Engineer: The target is a lecithin retinol acyltransferase family protein from an unclassified Pseudoalteromonas, possibly just one domain of it.

Target sequence: MIGLIHQLDKFERKCVKPVIGSVVYCDLFSNLASHSGIYIGSNQIVHLNGKGQVEMVSPERFTAGTTASTIHVSCCGEKPVGSNIASNRAKKKLNTSRKYNLLFDNCHQFVAGCLTGDFDGNANNFLWILEMTMEEQINFNNWRPWRF

The starting design is a helical minibinder of 83 residues: MEDLIIKLKEFNYVLSYYFETLSLKERIEIYEEILETVQELIAEAEELKSNGEATEEDKRILKNAKIINERLKKHIKRKKKQQ

Predicted structure:
């Protein structure tokens, strides 16, 4: 069933640009890991990097060292969505540190904290758990590519 | 348990790529499949723990999986009320 759904989606999705507070992600190692952040405007993304530091980067830096050429943007239909409050929380966390565990994609925990205000909260270790948080906190129902 | 973790990550592709084309009913079915996979992971981790074979990472996985299980049940229940 799931494999058949993958085969049927052969068409490239329409591209969007993120808005302030959009959640963004890229793939790191095929189906093993993903990496997420918060778009804060001015072509800048705040994320927890692999060294455990919260930093502000360009989209090029966000995908650096990966095979990704595309960033995925939180959307409702064809319209990008985001949270201004999440953007503000992300900016307030700049230059702080957190432990990073590559096996559990701890960057999603940081993004969920920006959305909810609870940075020490529940197990947000998979992208689909972050998506449940996004459904609850913003008007999210799909991802669309950003060709930055 | 590694195979189950990989299977859980693969659901990102189904949900991320097909989210707007899936009906509410189809999305609930996917979340129920995820829940079954989480429950399999819990069962495997608990068996290792009961046999004295669980590593510290296995115990951490078990703790997180139990939290995910309860959150996922609530999410599915909420989605079913939207039908």
């Amino acid at each position: 069933m799931i494999g058949l759904i993958h085969q049927l989606d052969k068409f490239e999705r329409k591209c969007v640009k993120p808005v302030i507070g959009s959640v963004v992600y890229c793939d790191l190692f095929s189906n093993l890991a993903s990496h997420s952040g918060i778009y804060i405007g001015s072509n800048q993304i705040v994320h927890l990097n692999g060294k455990g530091q919260v930093e502000m980067v360009s989209p090029e830096r966000f995908t650096a060292g990966t095979t990704a050429s595309t960033i995925h943007v939180s959307c409702c239909g064809e319209k990008p969505v985001g949270s201004n409050i999440a953007s503000n929380r992300a900016k307030k966390k700049l230059n702080t540190s957190r432990k990073y565990n590559l096996l559990f994609d701890n960057c999603h925990q940081f993004v969920a904290g920006c959305l909810t205000g609870d940075f020490d909260g529940n197990a947000n270790n998979f992208l689909w758990i972050l998506e449940m948080t996004m459904e609850e906190q913003i008007n999210f129902n799909n991802w669309r590519p950003w060709r930055f | 348990m590694e195979d189950l973790i990989i299977k859980l990550k693969e659901f990102n592709y189904v949900l991320s790529y097909y989210f707007e084309t899936l009906s509410l009913k189809e999305r609930i079915e996917i979340y129920e499949e995820i829940l079954e996979t989480v429950q399999e992971l819990i069962a495997e981790a608990e068996e290792l723990k009961s046999n004295g074979e669980a590593t510290e990472e296995d115990k951490r996985i078990l703790k997180n999986a139990k939290i995910i299980n309860e959150r996922l049940k609530k999410h599915i229940k909420r989605k079913k009320k939207q039908q």

Where does it sit?

Analyst: Mainly against target F126 and the helix running from L127 to E136, with further contacts near the N-terminus and along F140 to R144. All structures and binding outcomes here are computed, and none has been measured.

Engineer: What does the binder mutation R71A do?

Analyst: It is predicted to weaken binding greatly. In helix 3, R71 hydrogen-bonds to target N124 and T133, lies against M132 and forms a salt bridge with E136. Alanine is too short for this, and the mutant has no reliable placement. The starting design remains the running best.

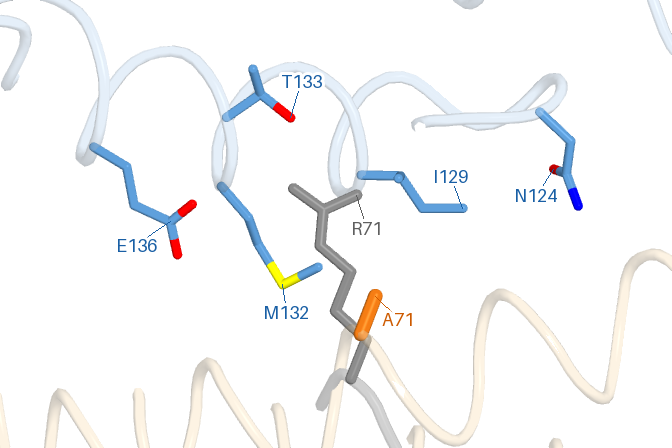
R71A near target M132, T133 and E136, with the old side chain gray, the new one orange and target residues blue. These views use one predicted model apiece and draw its polar contacts as dashes; the text follows the consensus of the predictions, so the two can differ.

Engineer: And Y13P, in helix 1?

Analyst: Predicted affinity is higher, making this the running best. Tyrosine touches target N31 and hydrogen-bonds to its backbone, whereas proline rests on target W128. The binder shifts, bringing its V14 against target E131, F140 and N142, so the gain may come from repositioning.

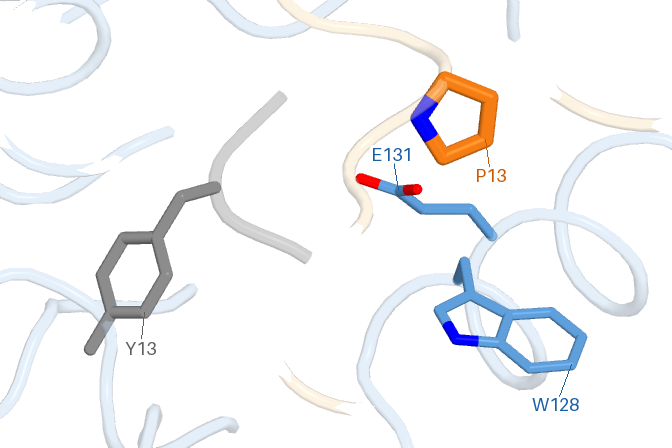
Y13P near target W128 and E131, with the old binder laid onto the new pose.

Engineer: What about I5N/E20R/R71W?

Analyst: This mutant is predicted to bind much more weakly and is dropped. It cannot be docked with confidence. It replaces both the isoleucine against target F126 and the arginine paired with target E136, but the blame cannot be apportioned.

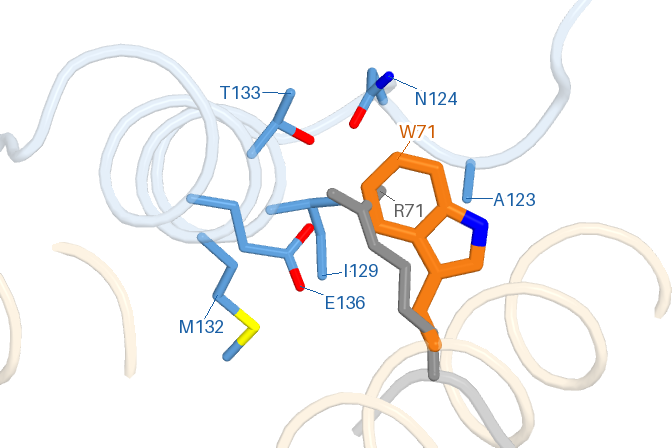
R71W near target M132, T133 and E136.

Engineer: How does K9A/S16A/T21E/N64D fare?

Analyst: It is predicted to bind more tightly and becomes the running best. Binder A9 keeps lysine's contact with target F126, A16 only grazes the surface, and E21 loses threonine's contact with target N142. Where asparagine hardly reached the target, D64 meets A123 and hydrogen-bonds to N125. The pose also shifts, and binder N12 bonds to the backbone of target L32 and L127. No single mutation can be credited.

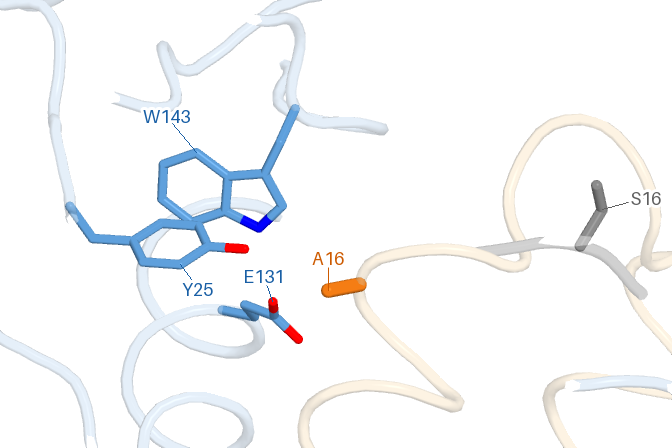
S16A near target Y25, E131 and W143, with the old binder laid onto the new pose.

Engineer: Then A16L/Y17R/D64N?

Analyst: Predicted affinity is far lower, so it is discarded. Leucine makes fuller contact than alanine with target Y25, L127, E131 and W143, arginine gains salt bridges to target D9 and D27, and asparagine keeps the bond to target N125. Binder E10 and N12 lose target L32, however. Added contacts evidently do not guarantee a better fit.

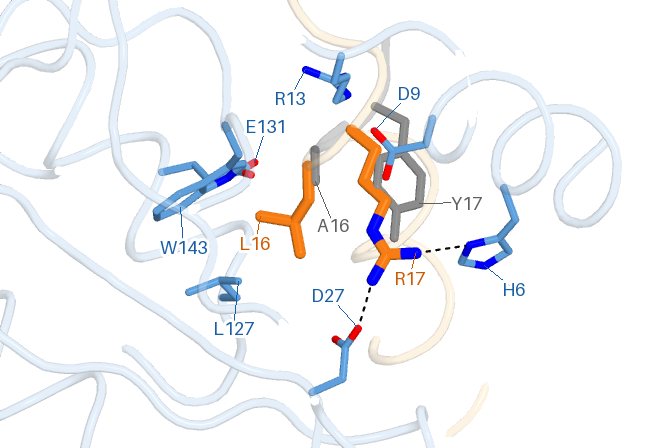
Y17R and A16L near target D9, D27, L127 and W143.

Engineer: And A16T/Y17M/E21H/R71M?

Analyst: The set is predicted to be tolerated, with no gain, so the running best stays. Binder T16 and H21 add hydrogen bonds to target E131 and D9, while M17 keeps only target Q7 among tyrosine's partners. M71 trades the salt bridge for contact with target N122 and I129. A long, flexible side chain may suffice there, or the other mutations may compensate.

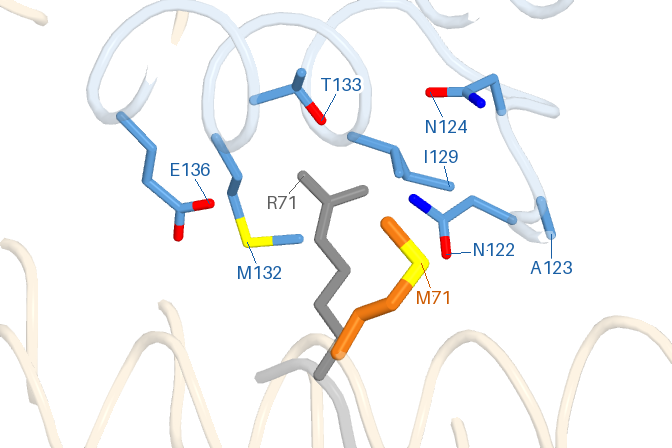
R71M near target N122, I129 and E136.

Engineer: What does Y17R do alone?

Analyst: It is predicted to weaken binding and is not kept. Tyrosine lies against target H6, Q7 and K10, whereas arginine makes only a backbone hydrogen bond to target R13. Positive charge may be awkward near that lysine and arginine.

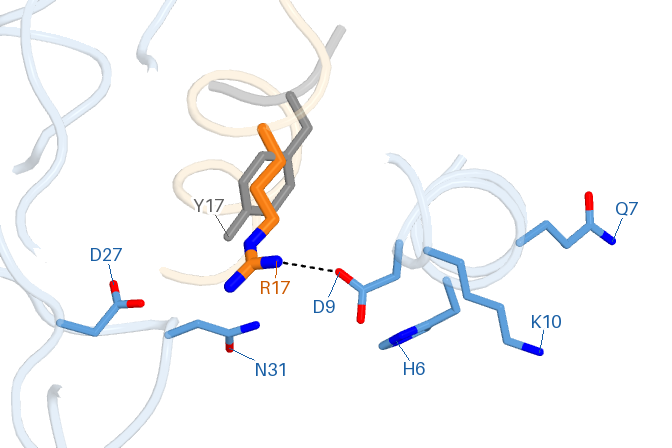
Y17R near target H6, Q7 and K10.

Engineer: What about I5F/Y18I/D64S?

Analyst: The mutant is predicted to bind far more weakly and is set aside. Binder F5 adds target L103 to its F126 contact, but I18 loses tyrosine's hold on target I2 and H6, and S64 loses the bond to target N125. Either loss could contribute.

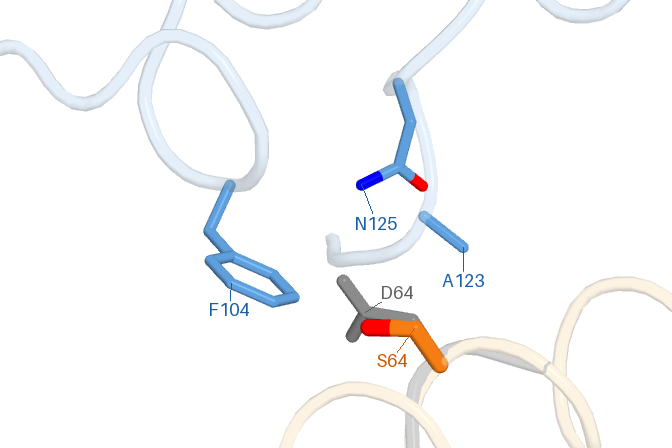
D64S near target F104, A123 and N125.

Engineer: And E10A/E57D/I68Y?

Analyst: Predicted affinity is lower, leaving the running best unchanged. Binder A10 only brushes target L32, which glutamate lay against, while D57 still reaches target F104. Y68 keeps isoleucine's partners, target A123, W128 and I129, and adds N125 and F126. Yet binder Y31 loses its bond to target E135, so the larger ring may disturb its neighbours.

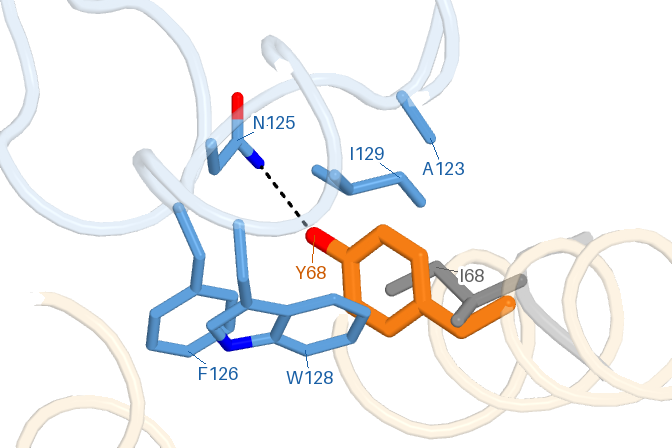
I68Y near target N125, W128 and I129.

Engineer: How about A9D/E21T/L72V?

Analyst: That combination is predicted to be damaging and is dropped. Binder D9 gains a hydrogen bond to the backbone of target L32, but binder N12 loses its bonds to L32 and L127. Position 21 makes little contact either way. The shorter V72 keeps target W128 but no longer reaches M132.

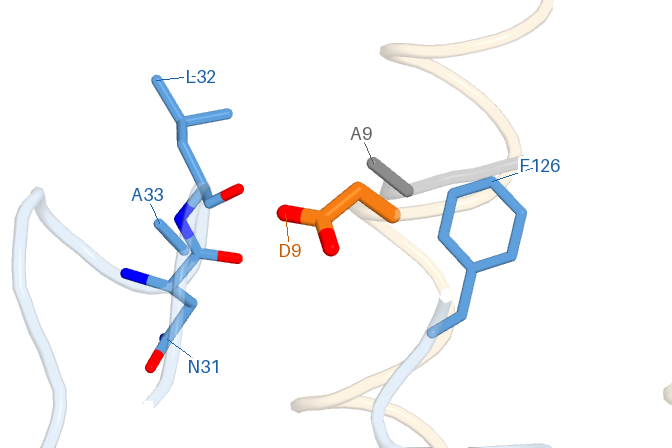
A9D near target L32 and F126.

Engineer: What does Y31Q do, in helix 2?

Analyst: It is predicted to bind more weakly, so tyrosine stays. The ring covers target M132 and its hydroxyl bonds to E135, while glutamine makes no lasting contact. Binder L72 also loses target W128 and M132, suggesting that the ring supports the surrounding hydrophobic cluster.

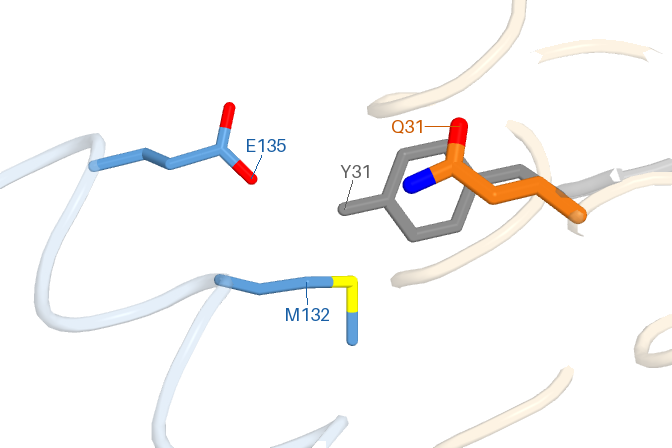
Y31Q near target M132 and E135.

Engineer: And F19R/E57I/K59L?

Analyst: These are predicted to strengthen binding, giving a new running best. Phenylalanine touches target N141, and arginine extends that to F140 and salt bridges with E131 and E135. Binder I57 offers target F104 a hydrophobic partner in place of glutamate, while position 59 stays off the interface. Charge pairing is a plausible reason, though no mutant isolates it.

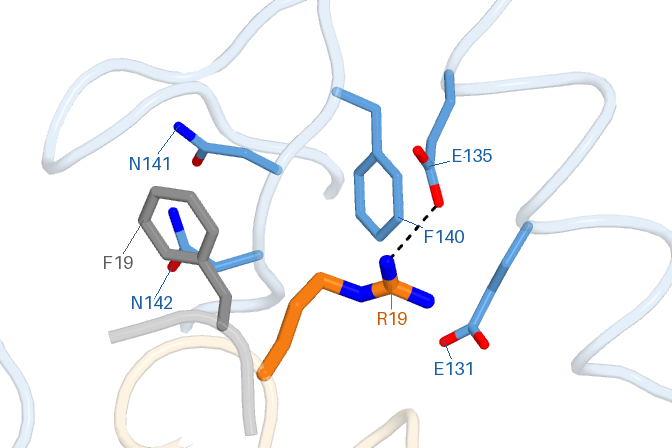
F19R near target E131, E135, F140 and N141.

Engineer: What about R78D?

Analyst: Predicted affinity is about the same, and the running best stands. Arginine's salt bridge with target E136 disappears and aspartate finds no partner. That bridge seems dispensable, perhaps because binder R71 also pairs with E136.

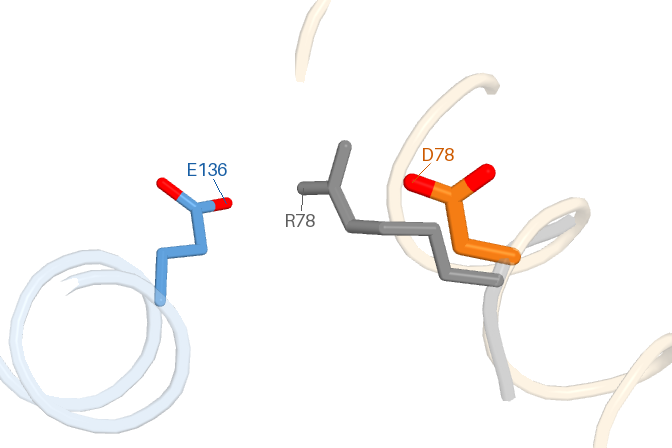
R78D near target E136.

Engineer: And Y17E?

Analyst: It is predicted to be tolerated without improvement, so it is not adopted. In the current pose, tyrosine hydrogen-bonds to target D27 and touches N31. Glutamate pairs with target K10 and bonds to N31, but sits near the negative D27. Attraction and repulsion may cancel.

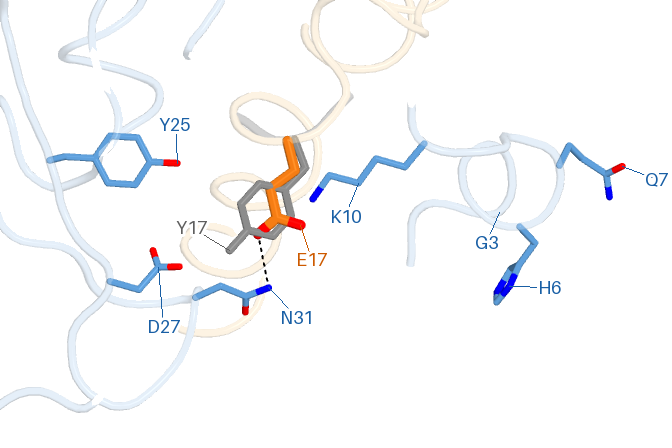
Y17E near target K10, D27 and N31.

Engineer: How does L8R fare?

Analyst: It is predicted to be very damaging and is discarded. Leucine nestles against target F126 and W128, with a backbone hydrogen bond to W128. Arginine keeps F126 but turns to N125, leaving W128, and binder E10 and N12 lose target L32. This aromatic patch probably suits a hydrophobic side chain better.

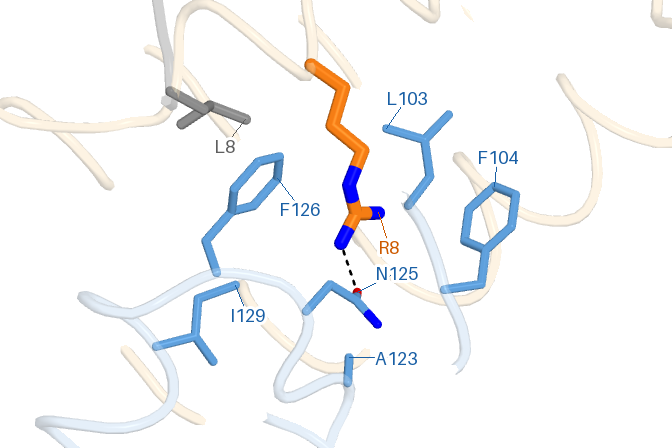
L8R near target N125 and F126, with the old binder laid onto the new pose.

Engineer: What about L15A/A16F/E20Q/R78N?

Analyst: Predicted affinity is lower, so none is carried forward. The pose shifts, and none of the new side chains holds the target. Binder L15's contact with target W128 goes, as do E20's salt bridges with target R13 and R144 and R78's with E136. Since R78D is tolerated, the helix 1 mutations are the likelier cause.

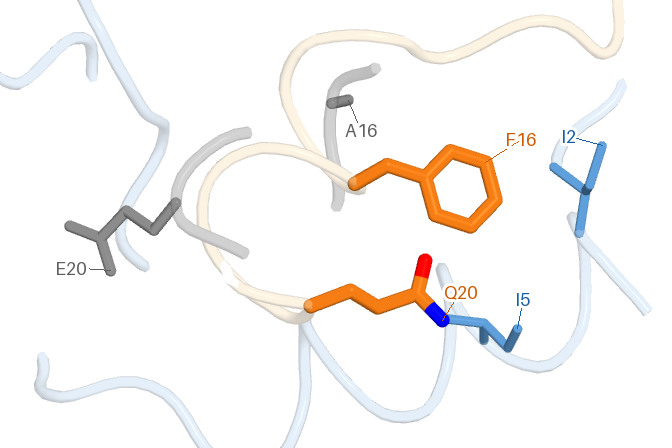
E20Q and A16F with target I2 and I5, the old binder laid onto the new pose.

Engineer: And L15I/R19Q/E20D?

Analyst: This mutant is predicted to bind more weakly and is not kept. Binder I15 loses target W128, Q19 loses the salt bridges to target E131 and E135, and D20 loses those to target R13 and R144. Even the conservative swaps drop contacts, suggesting that shape and reach matter alongside charge.

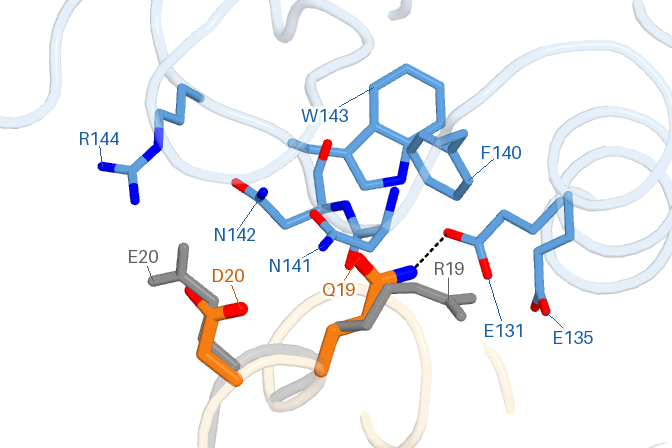
R19Q and E20D near target E131, E135 and R144.

Engineer: Which design is best overall?

Analyst: The one carrying K9A/Y13P/S16A/F19R/T21E/E57I/K59L/N64D. It is predicted to bind far more tightly than the start, with a confidently modelled interface.

Final sequence: MEDLIIKLAEFNPVLAYYREELSLKERIEIYEEILETVQELIAEAEELKSNGEATEIDLRILKDAKIINERLKKHIKRKKKQQ

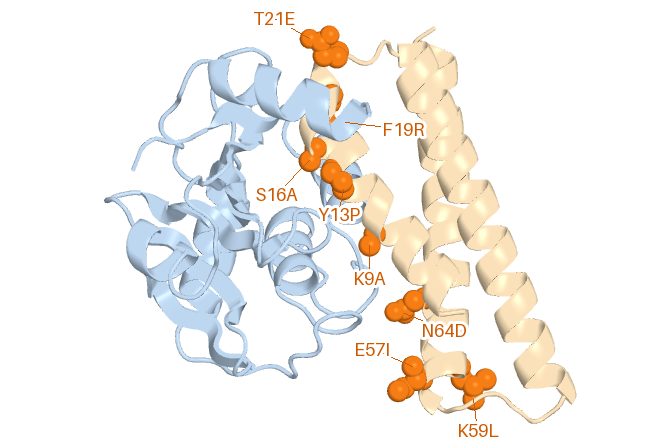
The whole final complex, with the target pale blue, the binder pale orange and side chains that differ from the start as orange spheres.

Engineer: So what does this target want from a binder?

Analyst: The predictions favor hydrophobic cover for target F126, W128 and M132, supplied by binder L8, L15, Y31, I68 and L72. Single mutations support leucine at 8, tyrosine at 31, proline at 13 and a long side chain at 71, where arginine reaches target E136.

Around that core, with less certainty because the mutations come in groups, they favor binder R19 facing target E131 and E135, E20 facing target R13 and R144, D64 bonding to target N125, and a small residue at 16. Binder position 78 is forgiving, and 17 accepts glutamate. The predictions argue against arginine at 8 or 17, alanine at 71, glutamine at 31, and gaining a local contact at the cost of the surrounding ones.